# Minibinder variants against a Bacteroidota oxidoreductase domain

The target was an oxidoreductase FAD/NAD(P)-binding domain-containing protein from Bacteroidota.

Target sequence: MGIHYVFFADDLGIASVYPALKDRLAKPGYTHVSLLYRSADSLYAFQKELEILHRHFPTRLLIYYYSGKPARQWIIEQGDIEAVLNANTMRQMSFIISGNELFTKNIKEVLLFLGIEDVAIQEQYFTE

Starting minibinder sequence: NNYDFANIDETVDTDSLEGQILYLEYAIYRLEEALKKVSPKNTDLISAIKTALEYSKKRLARLQ

Structure prediction before any mutation:
Amino acid sequence: MGIHYVFFADDLGIASVYPALKDRLAKPGYTHVSLLYRSADSLYAFQKELEILHRHFPTRLLIYYYSGKPARQWIIEQGDIEAVLNANTMRQMSFIISGNELFTKNIKEVLLFLGIEDVAIQEQYFTE
Amino acid sequence: NNYDFANIDETVDTDSLEGQILYLEYAIYRLEEALKKVSPKNTDLISAIKTALEYSKKRLARLQ
């Protein structure tokens, strides 16, 4: 029985998400990984590396980029998250959020509104 | 940096050059603070933070 890891990252959070995402893909088994990646200026740290990973794992890794040009397209909205939920084929999902405080709060609030319980949401910070 | 981070999310106008600079400066600040606090044993995280810092600083310099 497989698990779908859904990562949310901004320019700050991508530093903790990228190693975690690689670790999930490197393990054998039935895992899917989605990354919803918000960048302030349409330039994405690790973008080359992420595209290489996608080419190696084309059915297991999906990456969605959100940029601040034009305005409002930089925001990860409820509909974006619903699309990931609707595309999911795994029996378990785990949600991981890493970013600045307001980014994390906003994503968590949307997930809770969609009925995803707080205990299914993991927040990653840059300390041990 | 003496930024007010209480409302940096949707109140920062990232359509403007000034807003993009502010947001990147905040990200750099937080990444530098994280690098001070991360366990030296977590070499993968240290490397990732340094990569994100280099990228963010390079991008910020191009905006200024």
């Amino acid at each position: 029985m497989g698990i779908h890891y859904v990562f949310f990252a901004d320019d700050l959070g991508i530093a903790s998400v990228y190693p975690a995402l690689k670790d999930r893909l490197a393990k054998p088994g039935y895992t899917h990984v989605s990354l919803l990646y918000r960048s302030a200026d349409s330039l994405y740290a690790f973008q080359k590396e992420l595209e290489i990973l996608h080419r190696h794992f084309p059915t297991r890794l999906l990456i969605y980029y959100y940029s601040g040009k034009p305005a409002r397209q930089w925001i990860i909205e409820q509909g974006d998250i619903e699309a990931v939920l609707n595309a999911n084929t795994m029996r378990q999902m785990s949600f991981i959020i890493s970013g600045n405080e307001l980014f994390t709060k906003n994503i968590k609030e949307v997930l809770l509104f969609l009925g995803i319980e707080d205990v299914a949401i993991q927040e990653q910070y840059f300390t041990e | 940096n003496n930024y007010d981070f209480a409302n940096i999310d949707e109140t920062v106008d990232t359509d403007s050059l000034e807003g993009q600079i502010l947001y990147l400066e905040y990200a750099i600040y937080r990444l530098e603070e994280a690098l001070k606090k991360v366990s030296p044993k977590n070499t993968d995280l240290i490397s990732a933070i340094k990569t994100a810092l280099e990228y963010s600083k390079k991008r910020l310099a191009r905006l200024q």

Every structure described here, and every gain, loss or lack of change in binding, was estimated by computation rather than measured.

## Helix 2 opposite target A15 and P19

Step 1. With A6→N + A48→V, the binder was predicted to hold the target less firmly than the starting design did. Binder A6, in a loop, had only grazed target L102, while A48 on helix 2 had sat against target A15 and P19. The variant could not be placed reliably on the target, so its contacts were unknown. A branched valine may have been too bulky for the spot where the two helices met, but the asparagine could also have contributed. Neither change was kept.

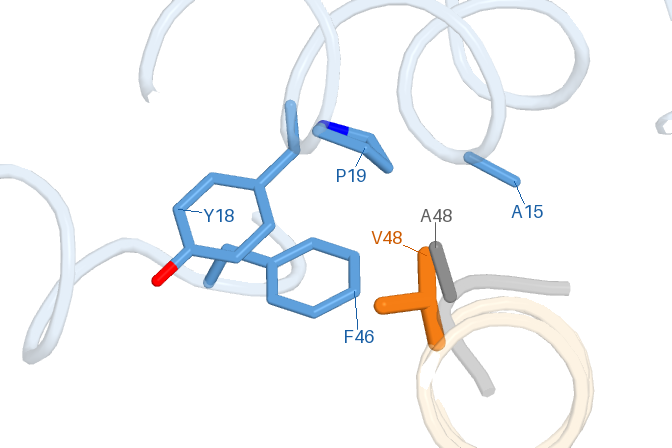
A48→V near target A15, Y18, P19 and F46, with the old side chain in gray, the new one in orange and target residues in blue. Throughout, dashed lines are the polar contacts of just the one model drawn; a bond that most other predictions lack is treated as absent in the text.

Step 2. Introducing D15→N + A48→R was predicted to lower binding sharply. Binder D15, a loop residue, had hydrogen bonded to the backbone of target A71, and again no dependable bound structure emerged. Asparagine removed the charge at position 15, while arginine put a long, charged chain where a methyl group had met target A15 and P19. Crowding at position 48 would fit both this step and the previous one, though neither isolated it. The starting design remained the best so far.

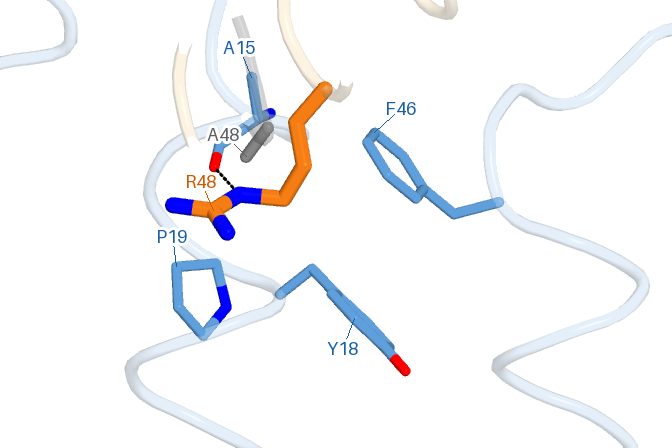
A48→R with target A15, Y18, P19 and F46.

## Helix 1 and the loop leading into it

Step 3. Predicted affinity for the L24→F variant went up. On helix 1, leucine had made only glancing contact with target D41, whereas phenylalanine rested against target A40. The larger, flat ring probably reached a stretch of target loop that leucine could not cover. F24 was carried forward.

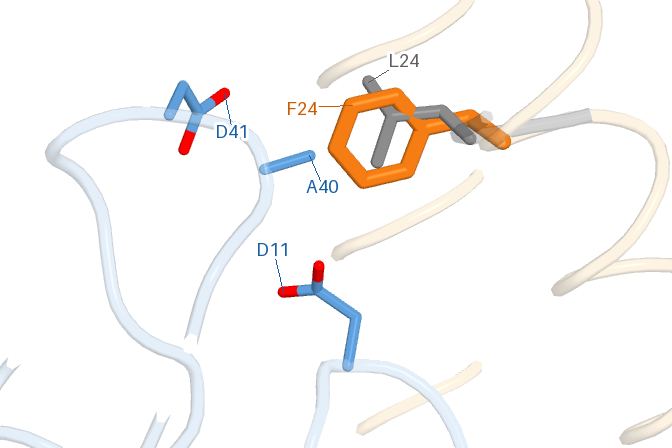
L24→F beside target D11, A40 and D41.

Step 4. The R30→I variant's modelled binding fell short of the best design so far. The arginine, on helix 1, had lain along target L12 and F126, and isoleucine kept only the contact with L12. A new salt bridge between binder D15 and target R72 did not make up the difference. The position seemed to favor the reach and polar tip of arginine over a short hydrocarbon, and R30 stayed.

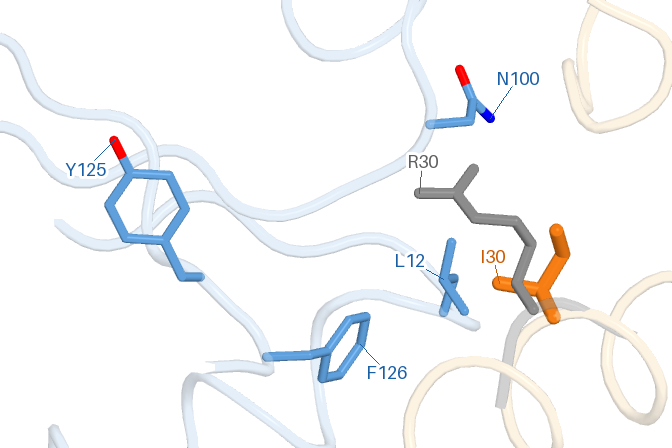
R30→I among target L12, N100, Y125 and F126.

Step 5. With D13→F, the binder was predicted to hold the target far more firmly. The loop aspartate had made no lasting contact, but the backbone of F13 hydrogen bonded to the backbone of target A71. The binder also shifted, and its E10 came to lie against target N100 and bond to the backbone of target E101, despite the nearby like charge. Binder D9 lost a hydrogen bond to target N100, and binder L45 left target S16. Since the new bond at position 13 did not involve the ring, phenylalanine may have helped by favoring a better loop arrangement. F13 was carried forward.

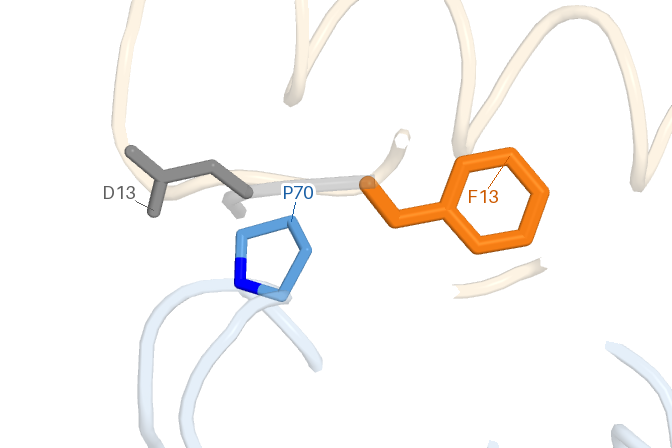
D13→F near target P70, with the old binder laid onto the new pose.

## Both helices and the loop beside target N100 to L102

Step 6. Introducing Q20→S + A48→I lowered predicted binding. Binder Q20 on helix 1 had leaned on target P70, and the shorter serine found no stable partner. Binder A48 had nestled among target A15, P19 and F46, whereas isoleucine touched only P19, with the binder sitting differently on the target. A larger residue making less contact suggested that it had pushed the surfaces apart, although the loss at position 20 could also have mattered. Both changes were dropped.

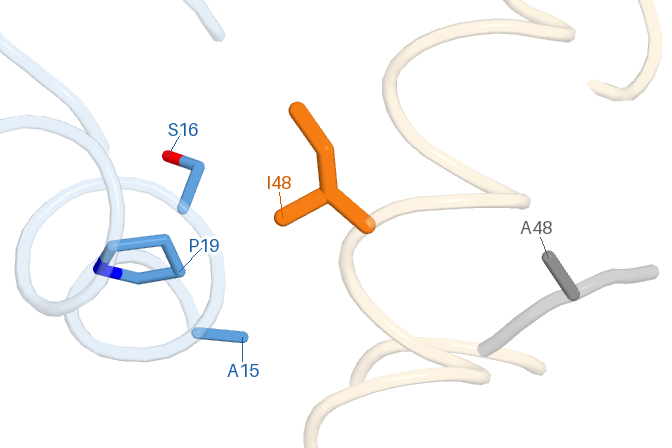
A48→I with target A15, S16 and P19, the old binder superimposed on the new pose.

Step 7. Predicted affinity for the E10→R variant fell steeply. The binder's loop glutamate had fitted against target N100, E101 and L102, hydrogen bonding to the backbone of E101 and L102. Arginine merely brushed L102, and binder D15 lost its bond to target A71. Target E101 and L102 lay at the start of a helix, where exposed backbone NH groups typically welcome a carboxylate, and arginine could not serve as such an acceptor. A new salt bridge from binder R30 to target E123 did not compensate, so E10 stayed.

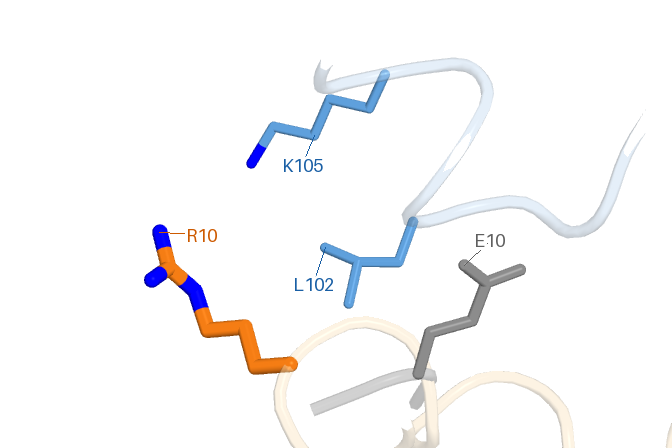
E10→R near target L102 and K105, with the old binder overlaid on the new pose.

Step 8. The R30→L + L45→R variant's computed binding was far below that of the best design so far. Leucine at binder position 30 still met target L12. On helix 2, however, L45 had lain against target F126, and arginine only skimmed target P19. The binder shifted and picked up contacts with target W74, Y125 and A15, but its E10 came away from target N100 and E101. Putting a charge in place of a nonpolar partner for F126 was a plausible cost, though removing R30 had already been unfavorable alone. Neither change was kept.

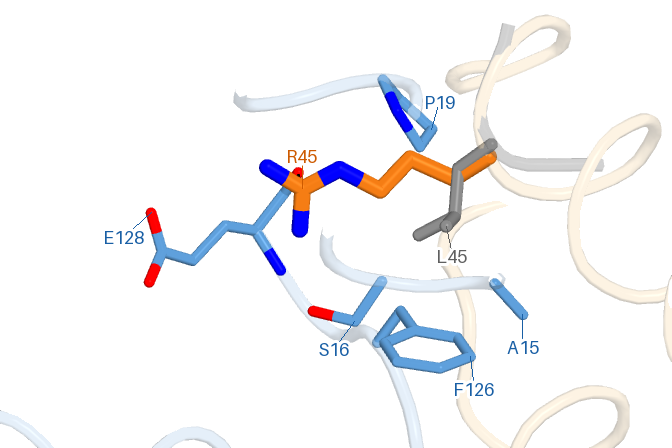
L45→R with target A15, S16, P19, F126 and E128.

## The helical face over target L12, Y44 and F126

Step 9. With A27→L + Y55→F, the binder was expected to grip the target more firmly. On helix 1, A27 had scarcely reached target L12, while leucine settled against both D11 and L12. On helix 2, Y55 had covered target Y44 and A45, and phenylalanine added L43. Contacts from binder L31 to target F126 and from binder R59 to target D41 loosened. Better nonpolar filling at either changed site could have explained the gain, and L27 and F55 were carried forward together.

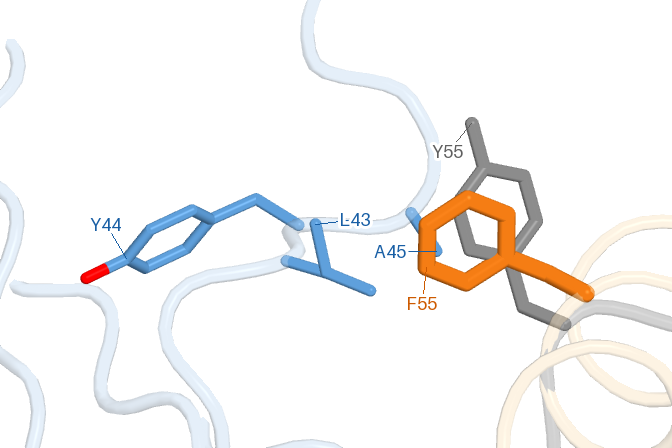
Y55→F against target L43, Y44 and A45.

Step 10. Introducing A34→M left predicted binding about where it was. Alanine and methionine at this helix 1 position both touched target F126, and binder L45 regained contact with target S16. A methyl group apparently supplied what the target's ring needed here, so the longer, flexible chain added little. A34 was retained.

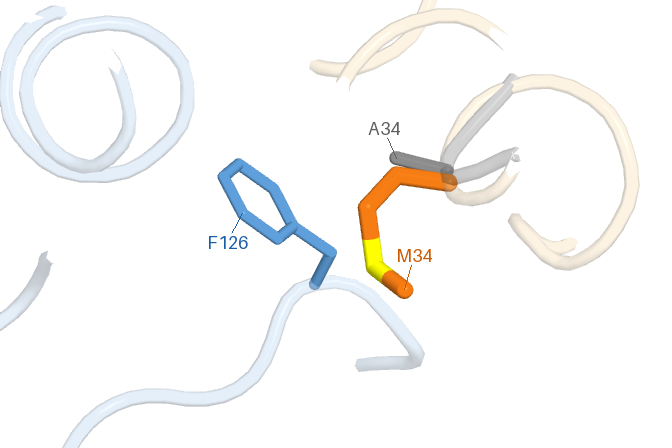
A34→M next to target F126.

Step 11. Predicted affinity for the L31→H variant stayed about the same. Histidine on helix 1 met target L12 as leucine had. Nearby, binder A34, K37 and V38 formed contacts with target Q124 or Y125, while binder A34 and I49 left target F126 and binder K37 left target T127. The gains and losses along this end of the target may have cancelled out. The change was not adopted.

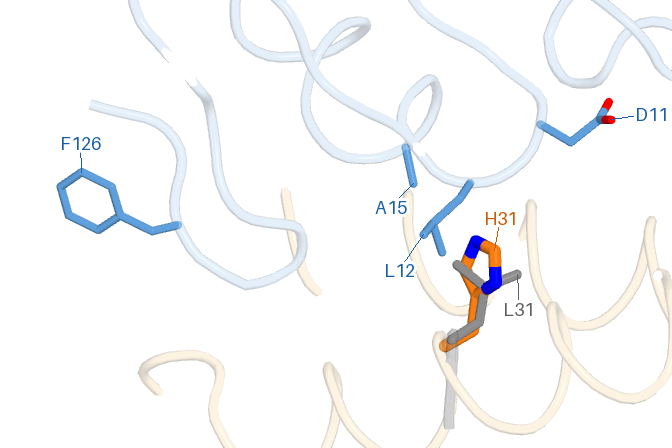
L31→H among target D11, L12, A15 and F126.

Step 12. The Y26→S variant underperformed the best design so far in predicted binding. The helix 1 tyrosine had only just reached target N100, and serine made no consistent contact. Binder E10 also lost its hold on target N100 and the E101 backbone, while binder R30 formed a salt bridge with target E101. The ring may therefore have mattered indirectly, by supporting the loop that carried E10. Y26 stayed.

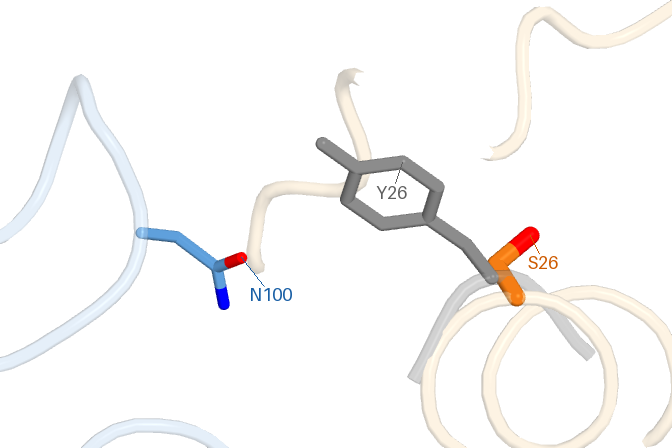
Y26→S near target N100.

## Around target P70 and the edges of the interface

Step 13. With Q20→M + T51→Q, the modelled binder held the target about as firmly as before. Methionine on helix 1 kept the contact with target P70 and extended to K69. Glutamine on helix 2 stayed against target F46, as threonine had, and added a hydrogen bond to target E49. Binder F13 also reached target P70. The added contacts brought no clear benefit, perhaps because ordering flexible side chains and displacing water offset them. Neither change was carried forward.

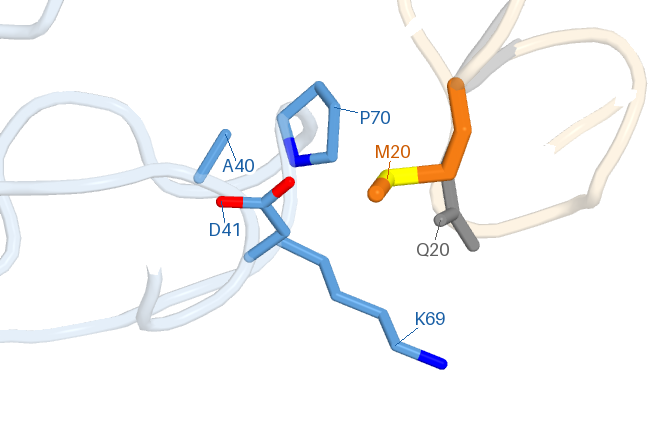
Q20→M with target A40, D41, K69 and P70.

Step 14. Introducing D15→Y + D44→L was predicted to weaken binding. Binder D15 had rested on target K69 and hydrogen bonded to the backbone of target A71, and tyrosine exchanged this for a faint touch on target Q73. Position 44 on helix 2 hardly reached target P19 with either side chain. Binder E10 again disengaged from target N100 and E101 as binder R30 paired with E101. The contacts pointed to position 15 as the likelier cause, although it was not tested alone. Both changes were dropped.

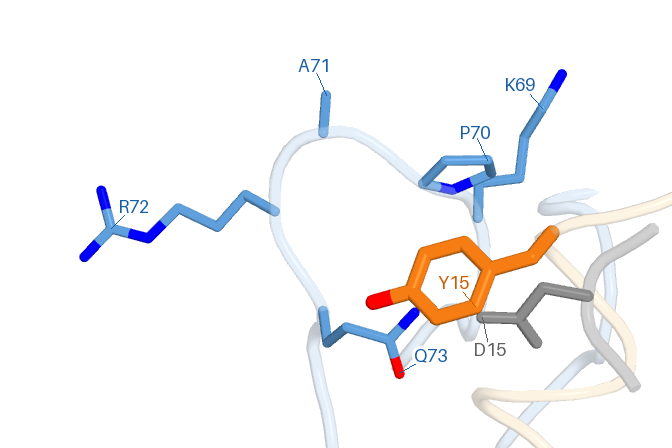
D15→Y along target K69, P70, A71, R72 and Q73.

Step 15. Predicted affinity for the K37→Y variant was essentially unchanged. Lysine near the end of helix 1 had lain against target T127, whereas tyrosine made only light contact with target Y125 and T127. Binder L45 picked up target S16. This peripheral position appeared to contribute little with either residue, and K37 was retained.

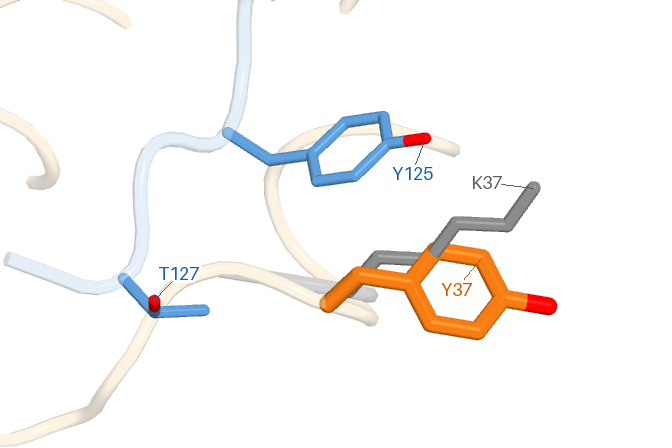
K37→Y beside target Y125 and T127.

## The binder loop and the far end of helix 2

Step 16. The F13→M + F55→Y variant's computed binding trailed that of the best design so far. Methionine in the binder loop lost the backbone hydrogen bond to target A71, and binder E10 slipped off target N100 and E101. Tyrosine on helix 2 kept the contacts with target L43, Y44 and A45 and added a hydrogen bond to the Y44 backbone. The losses mirrored the gains of step 5, which suggested the loop was responsible, but a cost from the tyrosine hydroxyl could not be excluded. Both phenylalanines stayed.

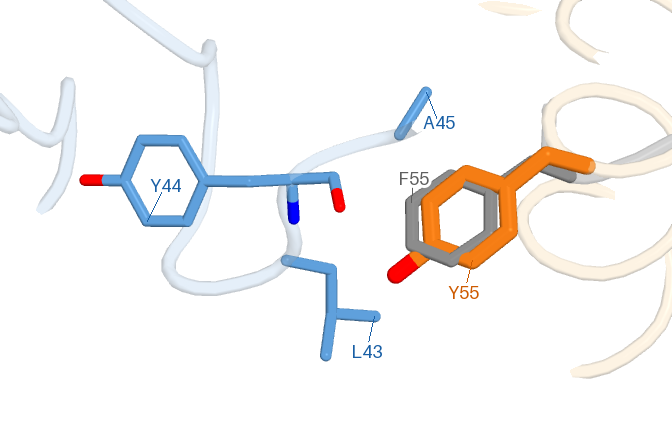
F55→Y against target L43, Y44 and A45.

Step 17. With E10→I, the binder was predicted to hold the target less firmly. Isoleucine kept a nonpolar contact with target L102, but lost glutamate's contacts with N100 and E101 and its hydrogen bonds to the target backbone. Binder R30 again formed a salt bridge with target E101. Together with the arginine variant, this suggested that glutamate's hydrogen bonds were worth more than relief from the neighboring negative charge. E10 was retained.

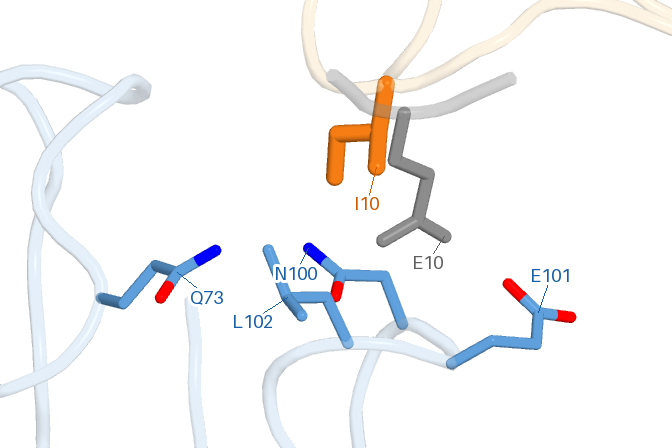
E10→I with target Q73, N100, E101 and L102.

Step 18. Introducing S56→T left predicted binding intact. Neither serine nor threonine at this helix 2 position made persistent contact with the target, so the extra methyl group presumably had nothing to engage. The change was not kept.

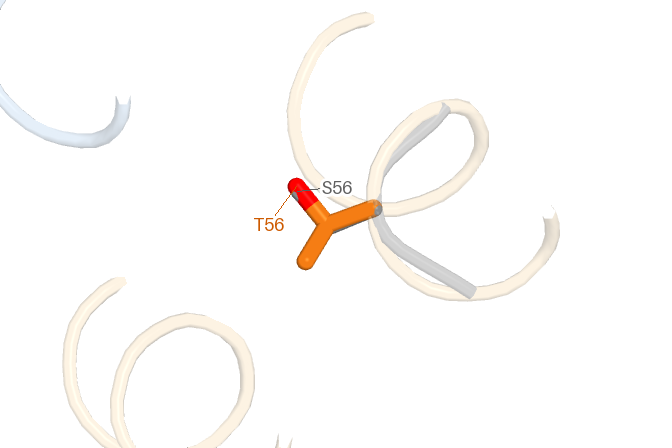
S56→T, with no target residue close enough to be drawn.

## The whole interface

The best design overall came from step 9 and carried D13→F + L24→F + A27→L + Y55→F. Its predicted binding was far stronger than that of the starting design, and its interface was modelled with confidence.

Final sequence: NNYDFANIDETVFTDSLEGQILYFEYLIYRLEEALKKVSPKNTDLISAIKTALEFSKKRLARLQ

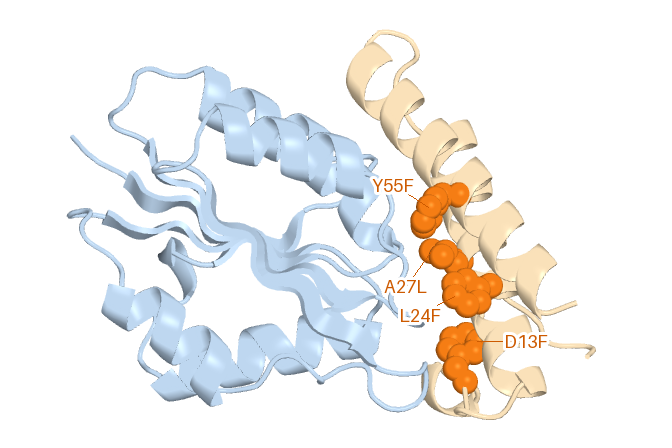
The whole final complex, with the target in pale blue, the binder in pale orange and the side chains that differ from the start as orange spheres.

In the binder loop, the predictions favored hydrogen bonds to the target's backbone. That meant glutamate at position 10 for target E101 and L102, with phenylalanine at 13 and aspartate at 15 for target A71. Every variant that replaced E10 or pulled it from target N100 and E101 was predicted to bind more weakly, even when a salt bridge formed elsewhere.

On helix 1, they favored an aromatic ring at position 24 beside target A40 and D41, tyrosine over serine at 26, and arginine at 30, which in the final model lay along target L12 and bonded to N100. Leucine at 27, against target D11 and L12, was favored jointly with phenylalanine at 55 on helix 2, against target L43 to A45. Binder Y23 hydrogen bonded to target D11, and binder R59 formed salt bridges with target D11 and D41, though neither position was varied.

The predictions argued against replacing binder E10 with a positive or nonpolar residue, or R30 with a shorter hydrocarbon. On the evidence of paired changes only, they also disfavored enlarging binder A48 opposite target A15 and P19, and trading the nonpolar L45 beside target F126 for arginine. The substitutions tried at binder positions 31, 34, 37, 51 and 56 were tolerated but brought no predicted gain.